The binder covered one face of a bacterial type II toxin of the RelE/ParE family, where a strand near the N terminus lies beside two helices. Isoleucines give this surface a hydrophobic core, with lysines and a glutamine around it. The binder was a nanobody that reached the surface through its three complementarity-determining loops (CDRs).

Target sequence: MHFKIKISSKAIEDIQLASRWYNQQKNELGNHFKISIKNQIEFLSKSPNAFSIKYKNIRCSPVSGFPFLIHYKLIKNKATIQILAIFHTSRNPSIWKKRSESK

Starting nanobody: EVQLVESGGGLVQAGDSLRLSCTASGRTSGIYNMAWFRQAPGKEREFVSVILRILGITDYADSVRGRFSISADSAKNTVYLQMNSLKPEDTAVYYCAVPGDTDDPFPRDPSEYEHWGQGTQVTVSS

Modelled complex:
Amino acid sequence: MHFKIKISSKAIEDIQLASRWYNQQKNELGNHFKISIKNQIEFLSKSPNAFSIKYKNIRCSPVSGFPFLIHYKLIKNKATIQILAIFHTSRNPSIWKKRSESK
Amino acid sequence: EVQLVESGGGLVQAGDSLRLSCTASGRTSGIYNMAWFRQAPGKEREFVSVILRILGITDYADSVRGRFSISADSAKNTVYLQMNSLKPEDTAVYYCAVPGDTDDPFPRDPSEYEHWGQGTQVTVSS
């Protein structure tokens, strides 16, 4: 319960799009997705070092029960985790890199 | 163009509970966060609680943590503040608010908030 959470607007849009898609596949599945995201973000706020750096100081955390990764930075001197993206595991790494270069 | 309407305030005794509601209407797309602030007579507005609606992740001022609970009903564009174990120190006008553009899902400073409701009075007698 120590690290503050910042979530970019693009990451929020990622969650909305994926949640909407899952609801189209099965009723309530988008809600289960959002719960899994919430639980994992809360875990990261307590254990921000749990996952190693993958690229450009960005770490990737799996989402339990769903083929998605939470892309985040750890800002130690501000006790903050910054959630940058929630991408499907099949996404090309070049797309990850391009998102990380945006404001 | 965004309208925020609070309700549920009233006069209660110490130890009682109240539930406040805030409903957003108008141009509500892109409203990800909603917050409660309060202002006692002669004091500045102070942060009470905020929720990131899509995930239901919350933050609280230390003075209310454990007693107050914020929640959201996304189907109705409504947030609630459940206030338990009320104290005379909780007496204030309670305001619902929506932040402007920010990367911080939990802004605590009133200057970060762009839209405000009219407020609802909560009075807690001893």

Residues are numbered sequentially along each chain, not by an antibody scheme. All structures and outcomes here were predicted by computer, and none was measured. Each design added two substitutions to the current lead, which at first was the starting nanobody.

## Design 1: T102V and D104N

Both substitutions fell in CDR3, where neither Thr102 nor Asp104 kept a steady contact with the target. This form was predicted to perform far worse than the current lead. It had no reliable bound pose, and the original contacts did not explain the loss. D104N removed a negative charge near a lysine-bearing target strand, which may have mattered.

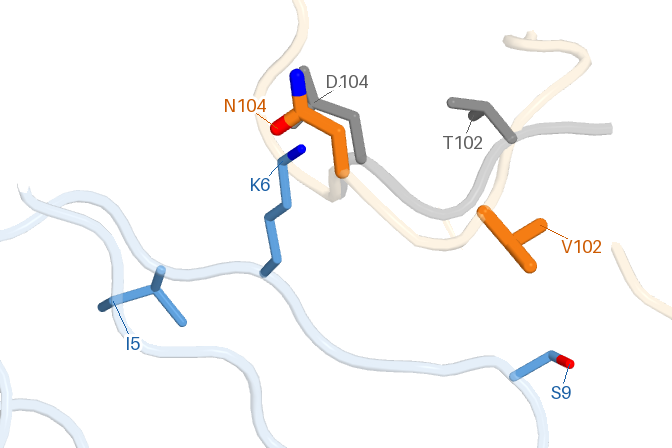
D104N and T102V near target Ile5, Lys6 and Ser9, with old side chains in gray, new ones in orange and target residues in blue. Each close-up shows one of several predicted models, with close polar atoms joined by dashes; a bond that most other predictions lack is treated as absent in the text.

## Design 2: I54P and D103S

Ile54 in CDR2 rested against target Ile15 and Gln16, while Asp103 in CDR3 grazed target Lys6, Ile7 and Ser8. Carrying I54P and D103S, the binder formed a much weaker predicted interaction and could not be placed with confidence. Proline may have distorted CDR2, and serine removed a negative charge, but their effects could not be separated.

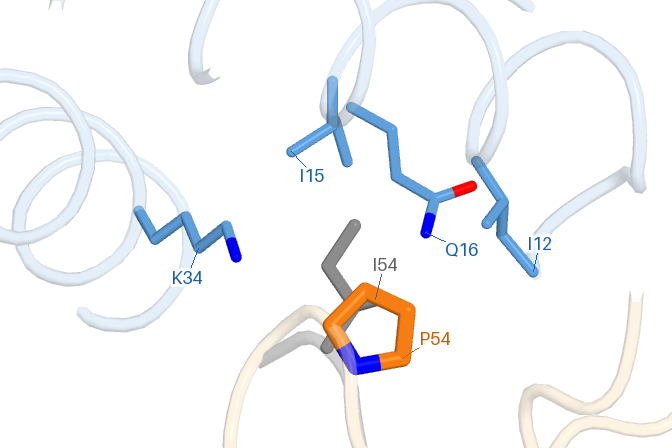
I54P beside target Ile12, Ile15, Gln16 and Lys34.

## Design 3: I54W and P105T

I54W enlarged the side chain facing target Ile15 and Gln16. P105T replaced a CDR3 proline lying along target Ile5, Lys6 and Ile7. With this pair, the binder was predicted to hold the target less firmly, and its pose was uncertain. Tryptophan may have crowded the helix, or threonine may have suited the strand's isoleucines poorly.

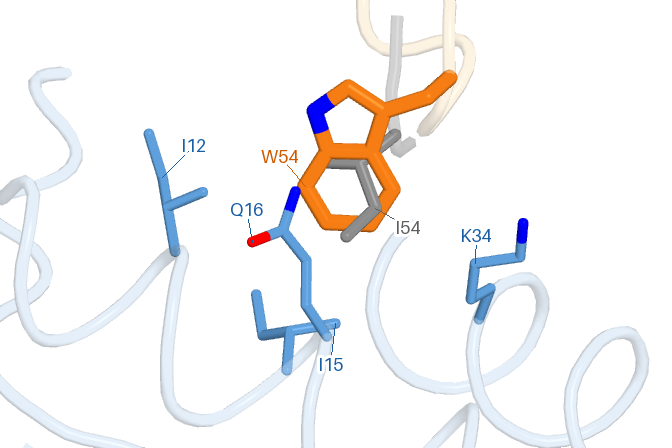
I54W beside target Ile12, Ile15, Gln16 and Lys34.

## Design 4: L55T and P105W

Leu55 in CDR2 nestled among target Ile15, Lys34 and Ile37, spanning both helices, and Pro105 lay on the target strand. The L55T and P105W form fared far worse than the current lead in the prediction. No dependable pose emerged. Threonine offered less hydrophobic surface between the helices, while tryptophan may have been too large for the site by the strand.

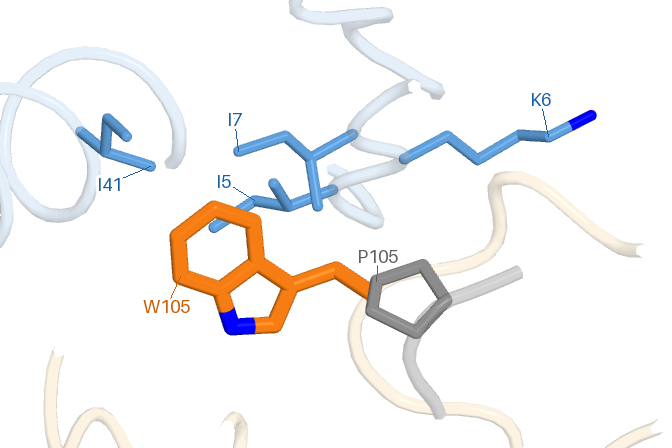
P105W beside target Ile5, Lys6, Ile7 and Ile41.

## Design 5: L52I and L55F

Leu52 in CDR2 only brushed target Ile7 and Ile12, whereas Leu55 sat closely against target Ile15, Lys34 and Ile37. With L52I and L55F, the modelled interaction was much weaker, and the binder found no clear position. Both substitutions preserved hydrophobicity, so shape was the likelier problem, whether from the rigid aromatic ring or the altered branching.

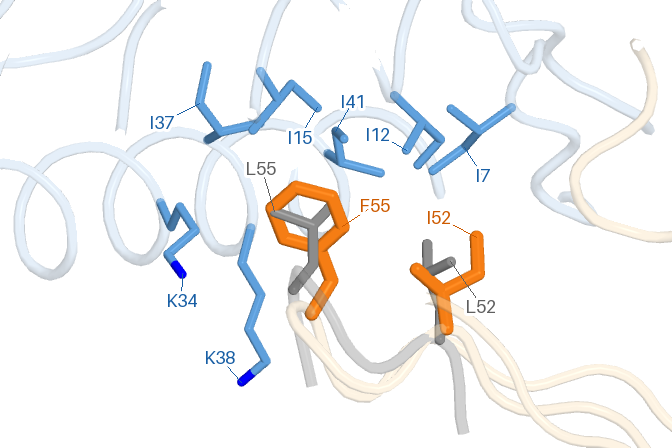
L55F and L52I with target Ile7, Ile12, Ile15, Lys34, Ile37 and Lys38.

## Design 6: Y32I and L55Y

Y32I replaced the CDR1 tyrosine that leaned on target Ile12, and L55Y replaced the leucine between the target helices. The binder was expected to hold the target far less firmly. Its placement was too uncertain to assign contacts. As in design 5, an aromatic ring at position 55 was a plausible cause, although the second substitution could have contributed.

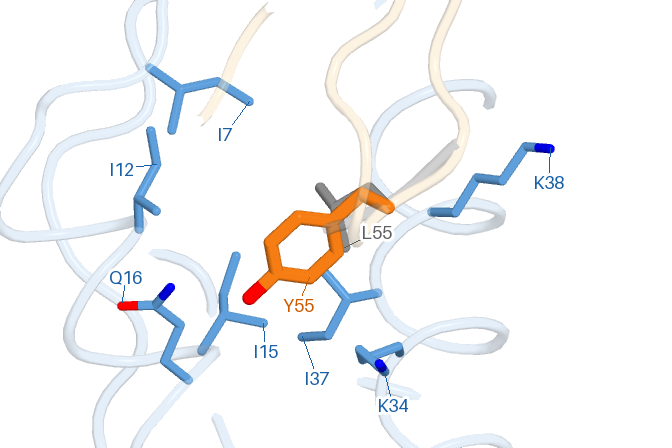
L55Y laid onto the earlier design's pose, near target Ile15, Lys34, Ile37 and Lys38.

## Design 7: L55N and F106I

L55N put an amide where leucine had met target Ile15, Lys34 and Ile37. F106I replaced a CDR3 ring that contacted target Ile5. Predicted performance fell far below that of the current lead, with no trustworthy pose. Asparagine is close to leucine in size, but burying its polar group among isoleucines would probably be costly. The part played by F106I remained unknown.

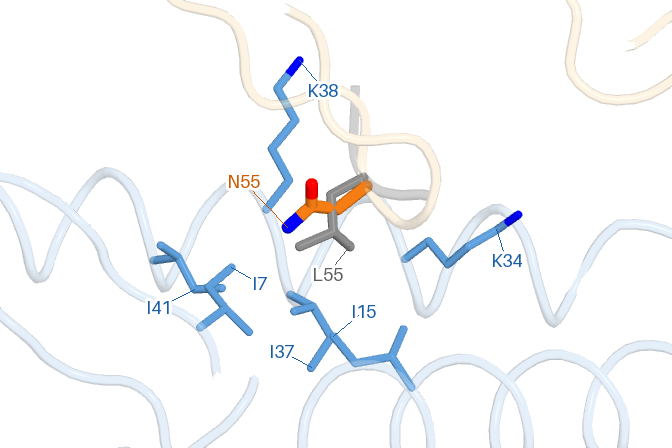
L55N laid onto the earlier design's pose, near target Ile15, Lys34, Ile37 and Ile41.

## Design 8: Y32I and D103E

Tyr32 contacted target Ile12, and Asp103 lightly touched the target from Lys6 to Ser8. Carrying Y32I and D103E, the binder formed a predicted interaction that roughly matched the current lead's, so the lead was kept. Ile32 preserved the contact with target Ile12. Glu103 retained the negative charge, lay against target Ser8 and made a backbone-to-backbone hydrogen bond with target Ile7. The apparent tolerance of Y32I pointed to L55Y as the main problem in design 6.

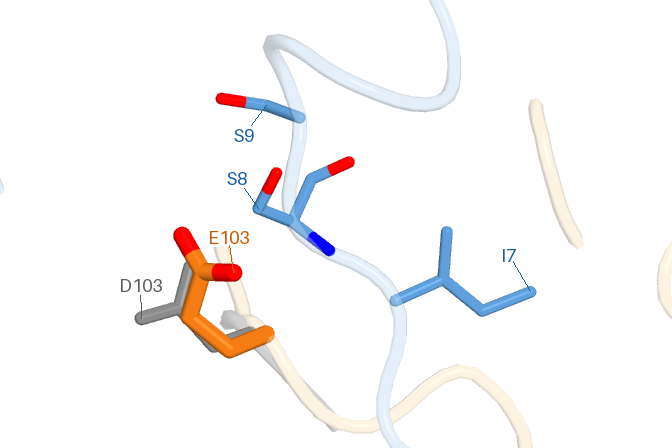
D103E beside target Ile7, Ser8 and Ser9.

## Design 9: L55Y and I57L

L55Y again replaced the leucine touching both target helices, now with I57L at a CDR2 position that rested on target Lys38. The modelled hold on the target was far looser, and no pose was well defined. Tyrosine at position 55 had now accompanied large losses with two different partners, suggesting that the site could not accommodate it.

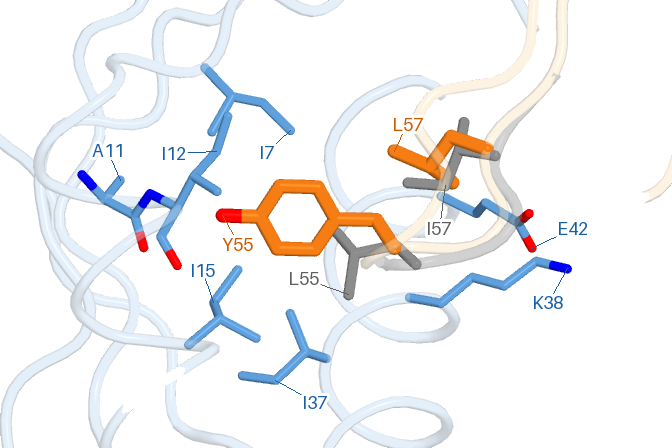
L55Y and I57L laid onto the earlier design's pose, near target Ile15, Ile37, Lys38 and Glu42.

## Design 10: Y32V and L55I

Y32V shortened the side chain on target Ile12, and L55I rearranged the one among target Ile15, Lys34 and Ile37. This form was predicted to perform on a par with the current lead, which stayed in place. Both new residues kept their predecessors' contacts. Position 55 therefore seemed to need an aliphatic side chain of about leucine's size, while position 32 could do without a ring.

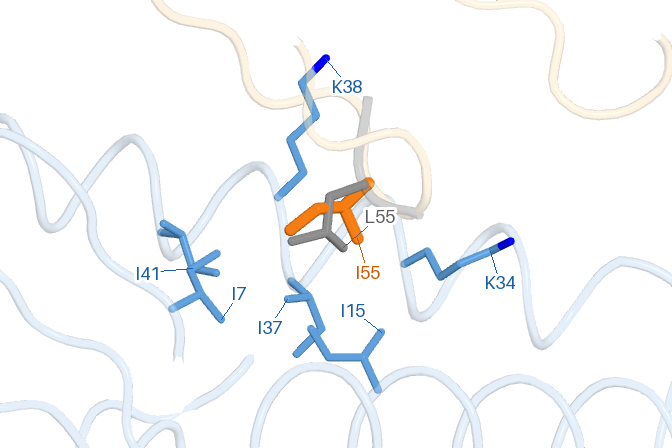
L55I with target Ile15, Lys34, Ile37, Lys38 and Ile41.

## Design 11: Y32N and T102V

Y32N placed a small amide where tyrosine had contacted target Ile12, and T102V altered a residue with no steady target contact. The predicted interaction was stronger, and this design became the current lead, carrying both substitutions forward.

Asn32 still touched target Ile12 and added a hydrogen bond to target Gln16, while Val102 made no lasting contact. That bond offered a possible explanation, though neither substitution was tested alone. The presence of T102V here also made D104N the likelier source of the loss in design 1.

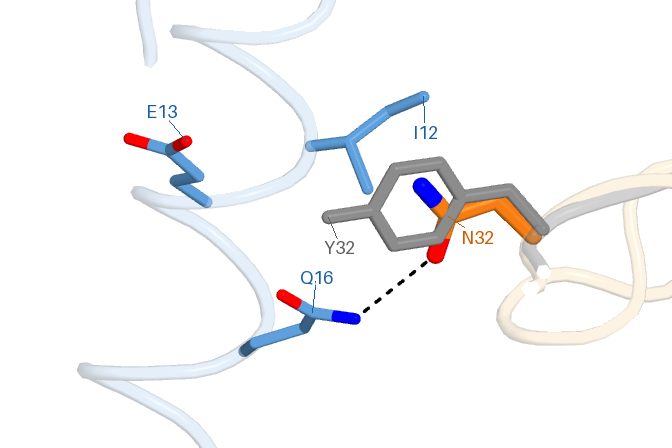
Y32N beside target Ile12, Glu13 and Gln16.

## Design 12: I54F and G56P

In the current lead, Ile54 contacted target Ile15, Gln16 and Lys34, and Gly56 just reached target Lys38. With I54F and G56P, the binder was predicted to hold the target less firmly, and it lacked a credible pose. Phenylalanine may have been too bulky, or proline may have prevented a CDR2 turn that glycine allowed.

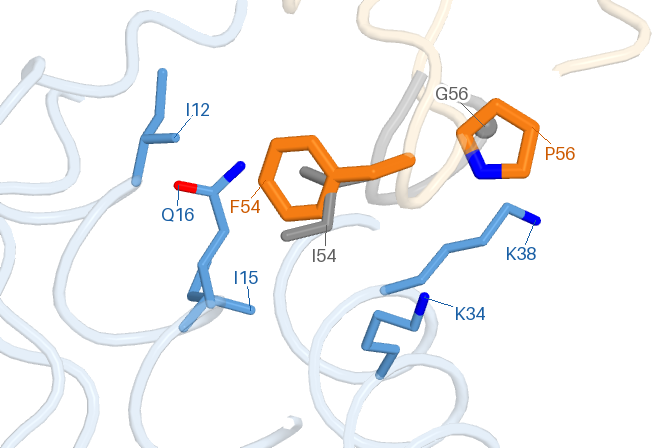
I54F and G56P with target Ile12, Ile15, Gln16, Lys34 and Lys38.

## Design 13: P105L and F106L

Pro105 lay against target Lys6 and Ile7, and Phe106 against target Ile5. The P105L and F106L form was predicted to perform far better than the current lead and replaced it, with both leucines carried forward.

Leu105 contacted target Ile5 and Ile7 and formed a backbone-to-backbone hydrogen bond with that Ile5. Nearby, the binder's Asp103 gained close contact and a salt bridge with target Lys6, along with a backbone hydrogen bond to target Ile7. Leu106 had no steady contact, and Asn32 lost its hydrogen bond to target Gln16.

Proline lacks a backbone NH, so replacing it may have helped CDR3 pair with the target strand. Threonine and tryptophan also have that NH, yet appeared in poorer designs, so leucine's fit probably mattered too. F106L may also have helped the loop settle.

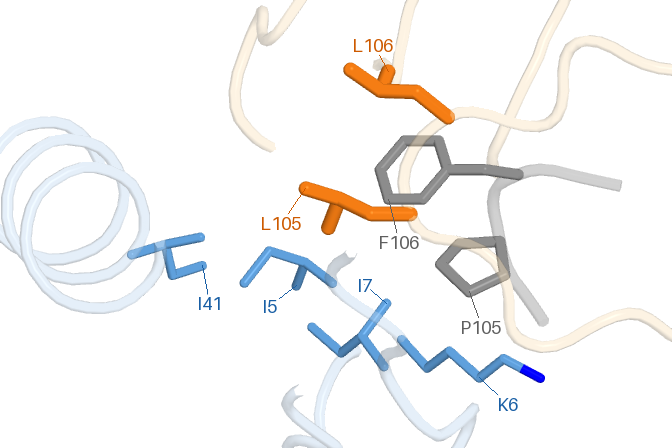
P105L and F106L with target Ile5, Lys6, Ile7 and Ile41.

## Design 14: N32Y and I54V

N32Y restored the original tyrosine where asparagine touched target Ile12. I54V shortened the side chain lying against target Gln16 and Lys34. The computed interaction was much weaker than the current lead's. Tyr32 maintained the contact with target Ile12, but Val54 only skimmed target Ile12, Ile15, Gln16 and Lys34. Valine may have been too short to fill the site, although the reversal at position 32 could have shared responsibility.

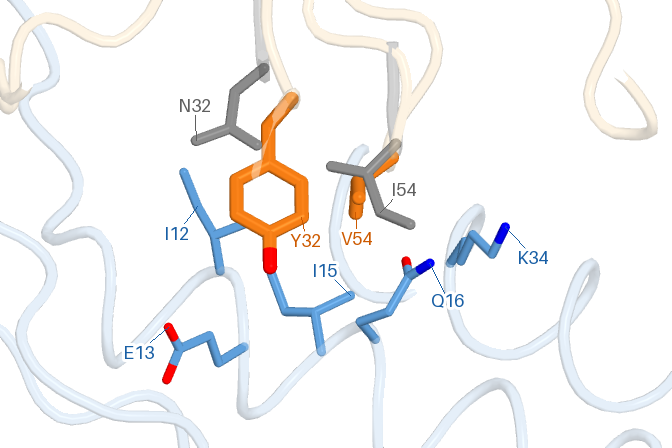
I54V and N32Y with target Ile12, Glu13, Ile15, Gln16 and Lys34.

## Design 15: L52G and D104S

Leu52 made only glancing contact with target Ile12, whereas Asp104 in the current lead formed salt bridges with target Lys4 and Lys6. With L52G and D104S, the binder was predicted to hold the target far less firmly.

Gly52 had no steady contact, and Ser104 merely brushed target Ile5 and Lys6. The binder's Asp103 also lost its salt bridge to target Lys6, which paired with Asp101 instead. Ile54 traded side-chain contact with target Lys34 for a backbone hydrogen bond to it, and met target Ile12 as Asn32 lost that contact. As in design 1, removing the charge at position 104 was a likely cause, though glycine may also have loosened CDR2.

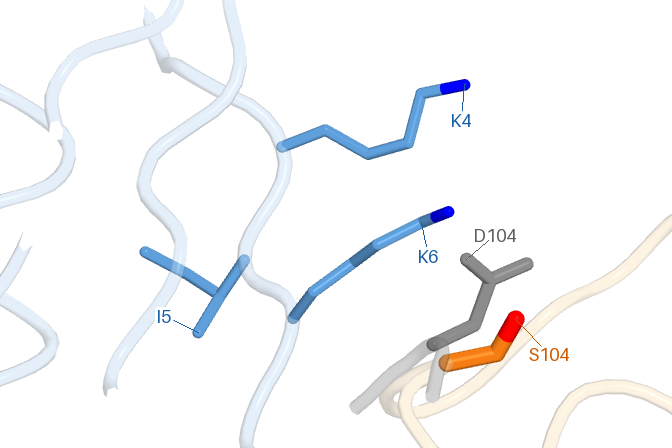
D104S beside target Lys4, Ile5 and Lys6.

## Design 16: G56K and D103Y

Gly56 lightly touched target Lys38. Asp103 formed a salt bridge with target Lys6 and a backbone hydrogen bond with target Ile7. The G56K and D103Y form fell far short of the current lead in the prediction.

Lys56 found no steady partner. Tyr103 kept the backbone bond and lay against target Ile7 and Ser9, but the salt bridge was gone. The binder shifted, and Leu55 lost its contacts with target Ile15, Lys34 and Ile37. New hydrogen bonds from Ser29 to target Glu13 and from Asp101 to target Ser9 evidently did not compensate, nor did contact between Ile54 and target Ile15. The lost acid, or repulsion between Lys56 and target Lys38, may have driven the shift.

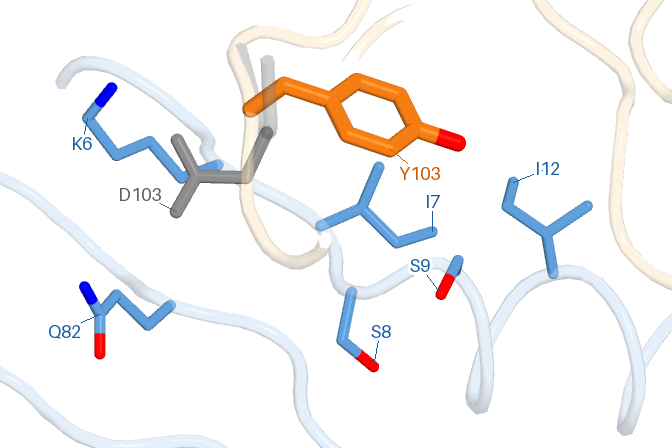
D103Y beside target Lys6, Ile7, Ser8, Ser9 and Ile12.

## The resulting binder

Design 13 was the best overall, differing from the start by Y32N, T102V, P105L and F106L. Its predicted binding was far stronger than that of the starting nanobody, although the modelled interface was only moderately certain.

Final sequence: EVQLVESGGGLVQAGDSLRLSCTASGRTSGINNMAWFRQAPGKEREFVSVILRILGITDYADSVRGRFSISADSAKNTVYLQMNSLKPEDTAVYYCAVPGDVDDLLPRDPSEYEHWGQGTQVTVSS

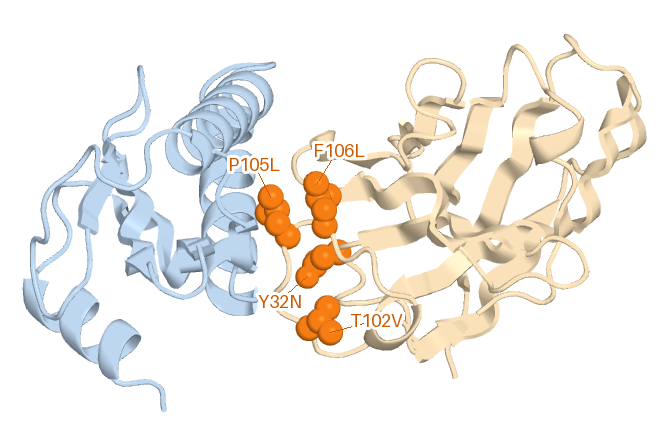
The final complex, with the target in pale blue, the binder in pale orange and side chains that differ from the start as orange spheres.

Because substitutions came in pairs, the preferences at individual positions remained inferences. Along the target strand, the predictions favored leucine at binder position 105, against target Ile5 and Ile7, with backbone hydrogen bonds to both residues from positions 105 and 103. They also favored acidic side chains at 103 and 104, facing target Lys4 and Lys6.

On the target helices, the predictions favored leucine or isoleucine at binder position 55 and isoleucine at 54. The best design kept Ile57 against target Lys38, with Leu52 and Gly56 alongside. Position 32, over target Ile12, was more permissive, with asparagine in the best designs.

The predictions argued against aromatic or polar residues at 55, against larger, smaller or proline replacements at 54, against threonine or tryptophan at 105, and against removing either negative charge at 103 and 104.